# Fitting a helical minibinder to a DUF2384 protein

This site asks a binder to satisfy several kinds of chemistry at once. Its helices present aromatic and aliphatic side chains beside basic residues, histidines and acids, so covering a nonpolar patch also means accommodating the charges around it. The target is a DUF2384 domain-containing protein from unclassified Betaproteobacteria, and the sequence may represent a single domain. All structures and binding effects here are model predictions, not experimental findings.

Target sequence: MNFDSMPAVLTHPIHADIGGSKVSLARLAELLALPRVPKAERDLPEIVARRVAPEAIYRLIDAGIAARYLEFIIPPRTLSHRKHRGERLTLDESDRAVRAARLLALADTIFGDHTKALVWLSAPASQFAGKSAFELMVSEAGARLVEEALLRVDEGYFA

Starting 73-residue minibinder: SLEEDFRRGKEMLERMNPEQRAAFLREFRRFIEAREAAAAAAGDDEDDEEEEEELEDLEYLYLSLVKAADELN

Folding the sequences together gives this model.
């Protein structure tokens, strides 16, 4: 009943007044191949500083981010080299990987459905000047706009 | 050669639909993983440098074909 009276975008999980970020830390650990689930988002700077394993990129591909969008994190030849030499991503590559994973995890929570999250992130949108959220996340400024848009979806018309 | 392997793989992908492309890439990934597991079981004191380069090239081929499939889809 109540779902019939709400736009599909507004039928997803309640926003984060339940004591924190809408970013699932367990989902972040899965997407980034972390050895343990972070205690809070404030732990992410240390995760970046310790650098992320290259397996994270393969997990992001498996999660449905097209490879062309992941090239901003690390070029394919470089990724292959790092994987097979047992090297971690650099600090900058790790920061970009965390950015992508964080936006996907946030969308997963807000939509309550991974497929719906991917559809939203992939769709060209007028609020993004005809670009998709995936196209915007290649820059820090674009990623911030995507996060703001996701939070508006979660909070409804007025946050 | 890596270039020839990519050309052949891309030609195969061109004949597939998106679902078939995904299945092909999953099997290619499993093939690489099997090669990695066999290398690990053989130990560290064999021709590791040459095998590592071969595995690195296979991984790059995989990533290149993933990108090609995304473009075809």

The binder lays its third helix across the target's Tyr58, Pro76 and the stretch from Arg77 to His84, with further contacts from its second helix. Each step tests a binder substitution against the incumbent, the best design so far.

## L2H

Predicted affinity rises with L2H, and the variant becomes the incumbent. The binder's Leu2, at the start of the first helix, only grazes the target's Arg77, and histidine makes no lasting contact. Removing a possibly exposed hydrophobic group may help, but the contacts do not explain the gain.

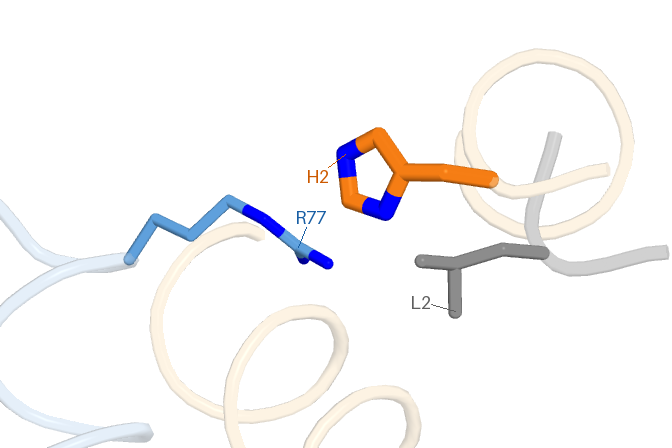
L2H beside the target's Arg77, with the old side chain gray, the new one orange and target residues blue. Dashes in these pictures mark polar contacts in a single prediction; the discussion ignores those that don't recur across predictions.

## E56K

E56K is strongly disfavored by the calculation. In the third helix, the binder's Glu56 lies against the target's Ser80 and His81, with a backbone hydrogen bond to the former and a hydrogen bond to the latter. The lysine variant has no reliable docking geometry. A positive charge is plausibly unwelcome near the target's Arg77, Lys83 and Arg85.

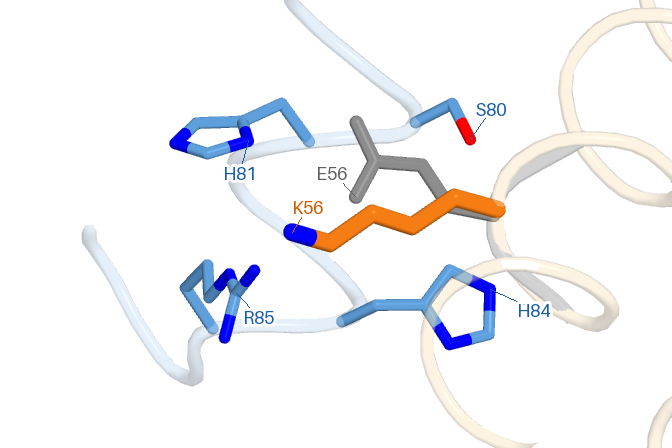
E56K laid onto the earlier design's pose, with the target's Ser80, His81, His84 and Arg85.

## E59D

E59D ranks better and is carried forward. At this third-helix position, both acids hydrogen-bond to the target's Tyr58, pair with Lys83 and rest against Tyr58 and His84. Aspartate gives up glutamate's packing against Ser80 and Lys83. The shorter side chain may hold the same polar partners with less flexibility to lose.

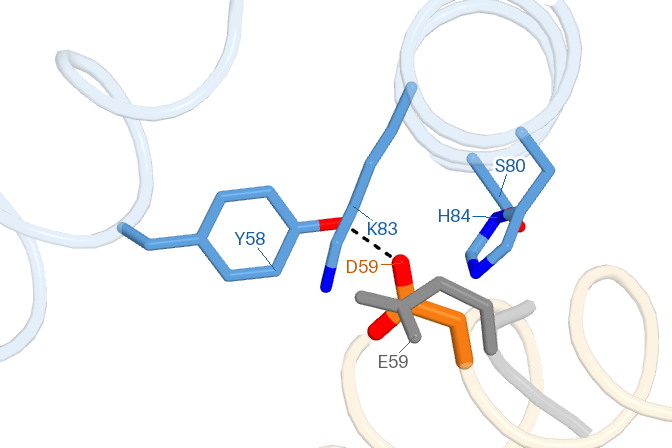
E59D with the target's Tyr58, Ser80, Lys83 and His84.

## Y60R

Predicted affinity falls with Y60R. The binder's Tyr60, in the third helix, covers the target's Pro76 and Arg77, whereas arginine merely brushes Ser80. The salt bridge from the binder's Asp57 to the target's Arg77 also disappears. An aromatic ring probably suits the proline and arginine surface better than another positive charge does.

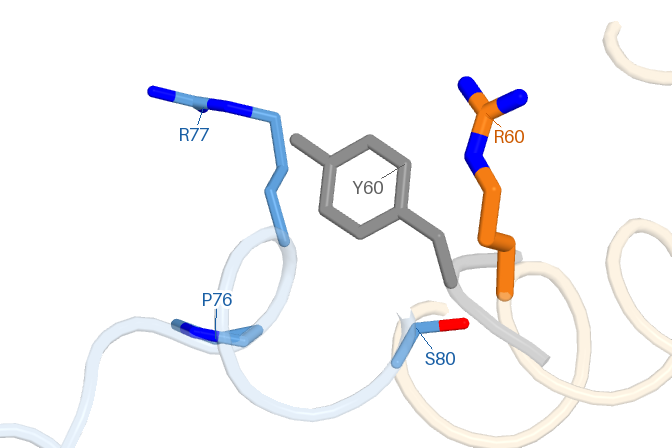
Y60R with the target's Pro76, Arg77 and Ser80.

## E56F

E56F is predicted to be deleterious. Phenylalanine keeps the backbone hydrogen bond to the target's Ser80 and reaches Arg77, but loses the hydrogen bond to His81 and the packing on His84. The binder's Asp57 again loses its pairing with the target's Arg77. The bulky ring may fit poorly along this polar stretch.

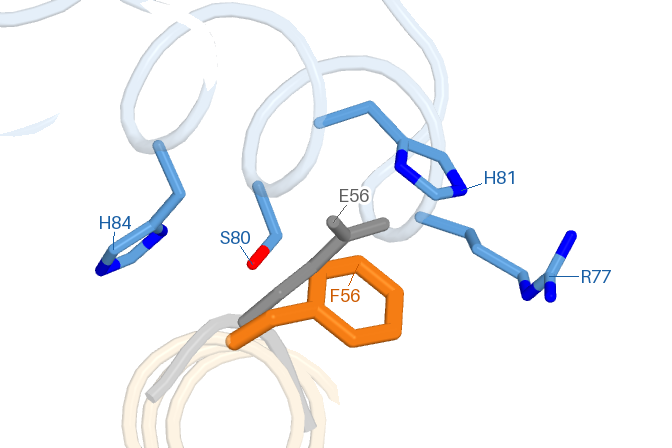
E56F with the target's Arg77, Ser80, His81 and His84.

## K67I

The calculation favors K67I, which joins L2H and E59D in the incumbent. The binder's Lys67, late in the third helix, forms a salt bridge with the target's Glu71. Isoleucine still touches that residue and adds the target's Ala67 and Pro76.

This nonpolar packing apparently outweighs the lost charge pair. The gain also comes despite loss of the salt bridge between the binder's Asp57 and the target's Arg77, and a close approach between the two chains' Glu71 residues. Exposed salt bridges often contribute little because water competes for both partners.

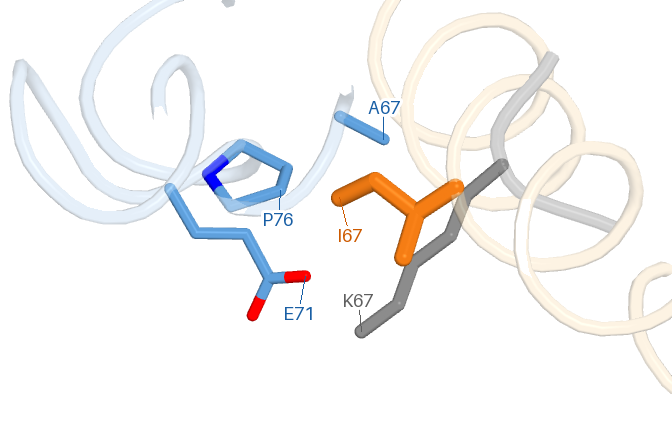
K67I with the target's Ala67, Glu71 and Pro76.

## R29A

R29A ranks worse. From the second helix, the binder's Arg29 leans on the target's Tyr58 and forms a salt bridge with Asp62. Alanine reaches neither, and the binder's Tyr62 also loses contact with the target's Tyr58. Arginine's combination of reach and charge seems useful here.

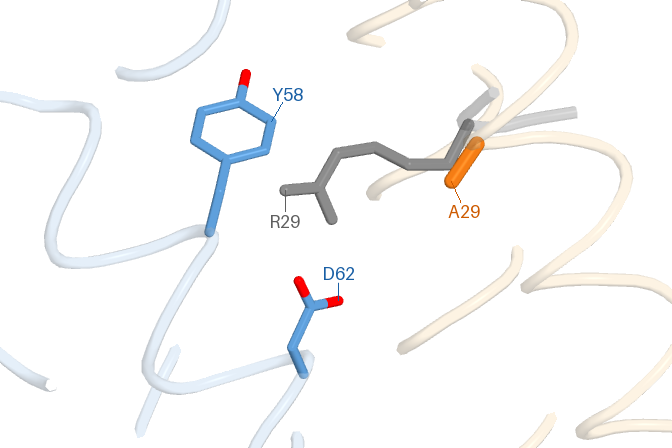
R29A with the target's Tyr58 and Asp62.

## D59A

Predicted affinity falls sharply with D59A. In the incumbent, Asp59 hydrogen-bonds to the target's Tyr58 and His84 and pairs with Lys83. A methyl group can do none of this, and the variant cannot be placed with confidence. The carboxylate likely anchors this part of the helix.

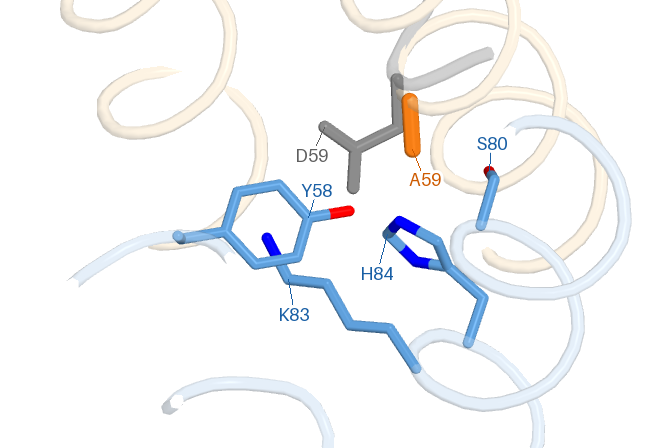
D59A laid onto the earlier design's pose, with the target's Tyr58, Ser80, Lys83 and His84.

## V66L

V66L is predicted to be neutral, so valine stays. The binder's Val66, in the third helix, has only glancing contact with the target's Ile61 and Ala67, while leucine settles against both. The binder's Asp70 gains a salt bridge with the target's Arg68 but leaves Ala67, and the binder's Tyr62 comes off the target's Tyr58. These gains and losses may cancel.

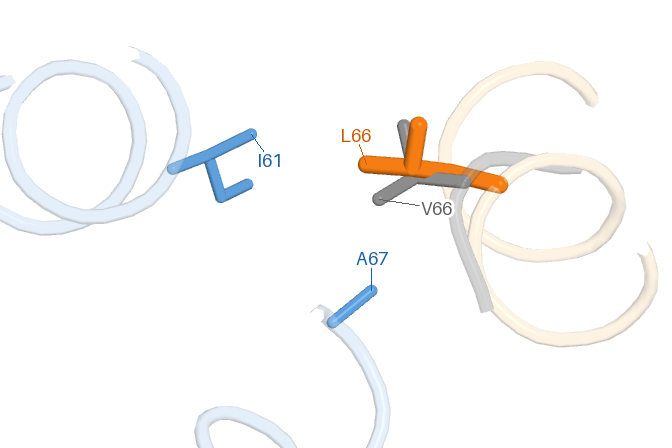
V66L with the target's Ile61 and Ala67.

## L63W

L63W ranks far worse. Midway along the third helix, the binder's Leu63 nestles among the target's Tyr58, Pro76 and Leu79. Tryptophan keeps these partners, adds Ile57 and Ile61, and hydrogen-bonds to Tyr58. However, the binder's Asp59 no longer packs against that tyrosine, and its Glu36 loses a hydrogen bond to the target's His84. The indole is probably too large to fit without disturbing its neighbors, however much surface it touches.

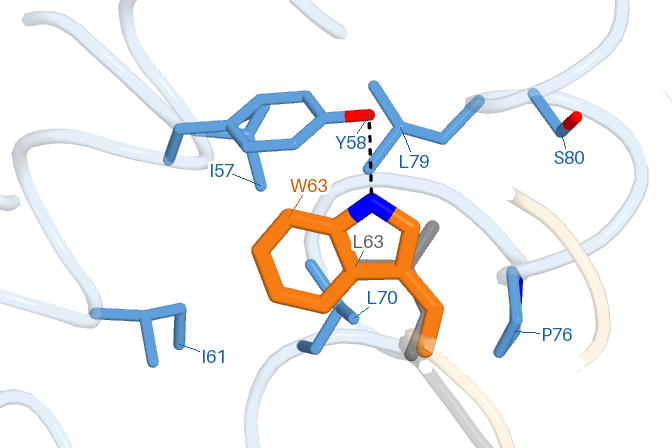
L63W with the target's Ile57, Tyr58, Ile61, Leu70, Pro76, Leu79 and Ser80.

## E36G

Predicted affinity is essentially unchanged by E36G, and the incumbent stands. The binder's Glu36, in the second helix, pairs with the target's Lys83 and both touches and hydrogen-bonds to His84. Glycine loses all of this. The interactions may be dispensable because the binder's Asp59 engages the same residues.

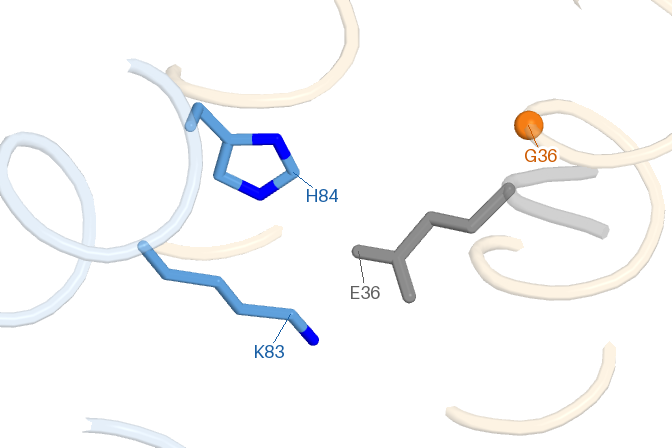
E36G with the target's Lys83 and His84.

## V66G

The calculation strongly disfavors V66G, and no dependable pose emerges. Valine's slight contact with the target's Ile61 and Ala67 hardly accounts for such a loss. Glycine may instead destabilize the binding helix or leave a gap in the binder's own packing.

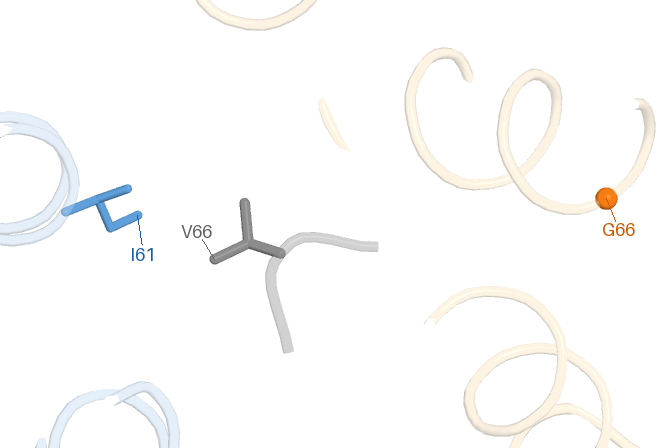
V66G laid onto the earlier design's pose, with the target's Ile61.

## R29T

R29T is predicted to be deleterious. Threonine keeps neither arginine's contact with the target's Tyr58 nor its salt bridge to Asp62, and the binder's Glu36 loses its hydrogen bond to the target's His84. A short polar group appears unable to span the gap.

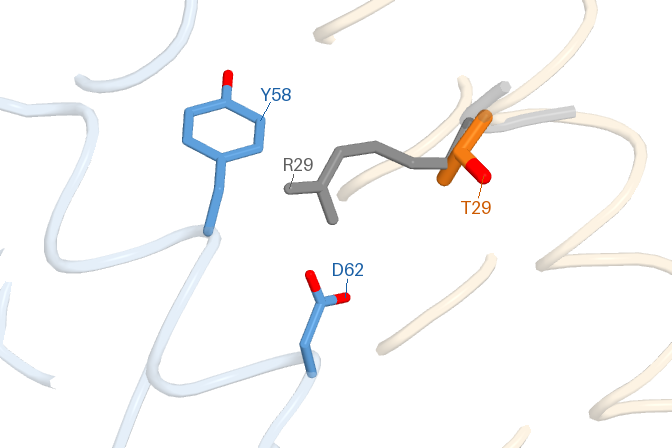
R29T with the target's Tyr58 and Asp62.

## D59Q

With D59Q, predicted affinity falls. Glutamine retains the hydrogen bond to the target's Tyr58 and packs more widely, but loses the Lys83 salt bridge and the His84 hydrogen bond. Taken with the glutamate and alanine results, this suggests that both negative charge and short reach matter.

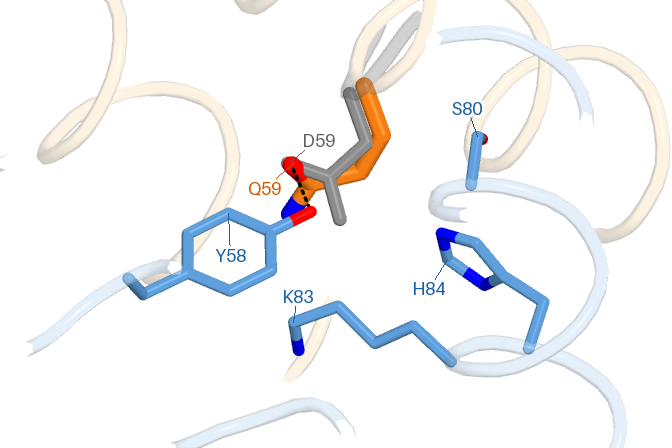
D59Q with the target's Tyr58, Ser80, Lys83 and His84.

## E56I

E56I ranks about level with the incumbent and is not adopted. Isoleucine preserves the backbone hydrogen bond to the target's Ser80 and lies against His81 and His84, without hydrogen-bonding to His81. An acid therefore seems optional here. The penalties for lysine and phenylalanine more likely reflect positive charge and ring bulk, respectively.

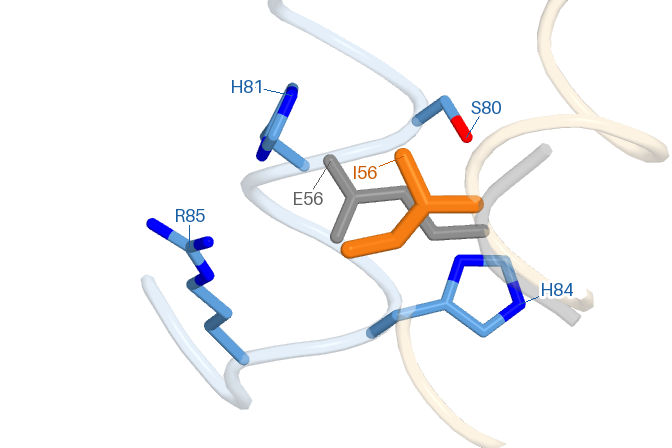
E56I with the target's Ser80, His81, His84 and Arg85.

## D70I

D70I is predicted to be strongly deleterious. Near the end of the third helix, both aspartate and isoleucine rest on the target's Ala67, and the substitution even removes the close approach between the two Glu71 residues. The contacts leave this large loss unexplained.

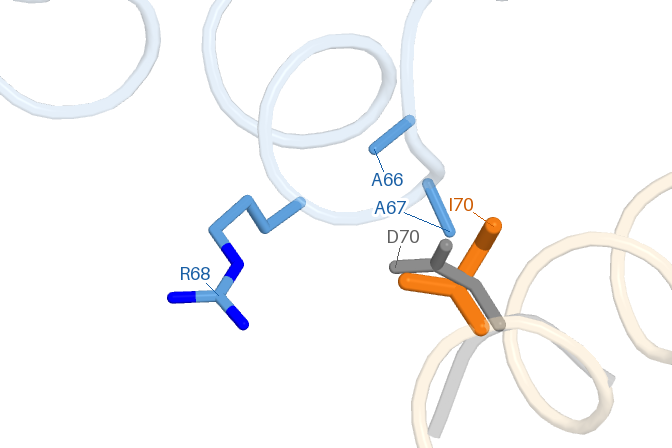
D70I with the target's Ala66, Ala67 and Arg68.

## R29L

The calculation disfavors R29L. Leucine makes no persistent contact with the target, giving up both Tyr58 and Asp62. Hydrophobic bulk apparently cannot replace arginine's long, charged side chain.

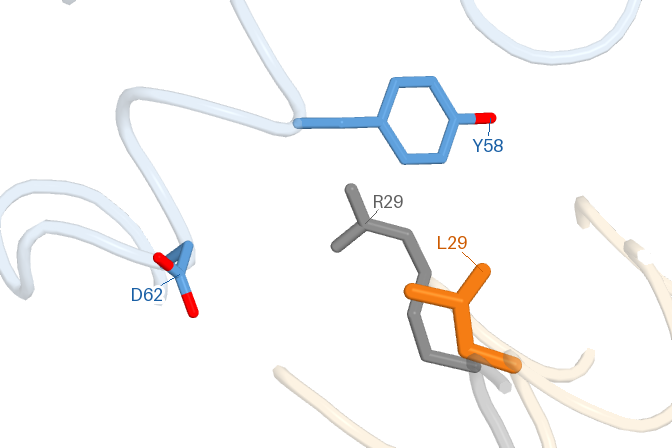
R29L with the target's Tyr58 and Asp62.

## R29Y

Predicted affinity falls steeply with R29Y, and the binder's placement becomes uncertain. Tyrosine cannot form a salt bridge with the target's Asp62. Because the other uncharged replacements cost less, its rigid ring may also crowd the region around the target's Tyr58.

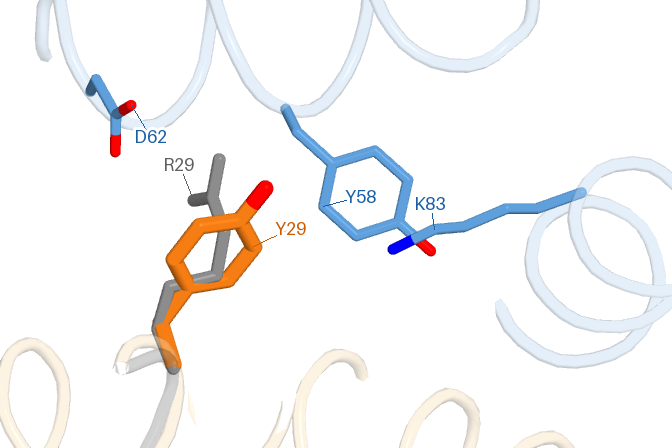
R29Y laid onto the earlier design's pose, with the target's Tyr58, Asp62 and Lys83.

## The design with L2H, E59D and K67I

The best design carries these three substitutions. It ranks far better than the start, and its interface is predicted with confidence.

Final sequence: SHEEDFRRGKEMLERMNPEQRAAFLREFRRFIEAREAAAAAAGDDEDDEEEEEELEDLDYLYLSLVIAADELN

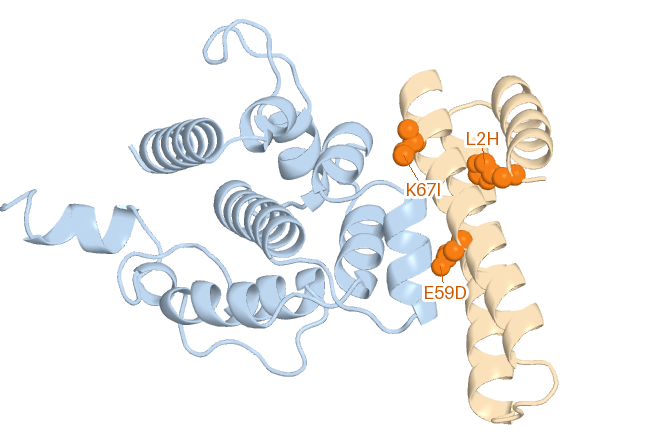
The whole final complex, with the target pale blue, the binder pale orange and side chains that differ from the start as orange spheres.

## What this target wants

The predictions favor a compact nonpolar center on the binder's third helix. Leu63 fits among the target's Tyr58, Pro76 and Leu79, Ile67 extends the packing to the target's Ala67, and Tyr60 covers Pro76 and Arg77. Beside that center, they favor a short acid at binder position 59 for the target's Tyr58, Lys83 and His84, and arginine at position 29 for its Tyr58 and Asp62.

Elsewhere on the binder, the calculation accepts glutamate or isoleucine at 56, valine or leucine at 66, and loss of the Glu36 side chain. It prefers His2 to leucine and Asp70 to isoleucine, for reasons the contacts do not reveal.

The predictions argue against positive charge at binder positions 56 and 60, large rings at 29, 56 and 63, glycine at 66, and removing the charge at 29 or 59. Additional contacts alone are a poor guide here, and the favored side chains seem to be those that match the available space and the neighboring charge.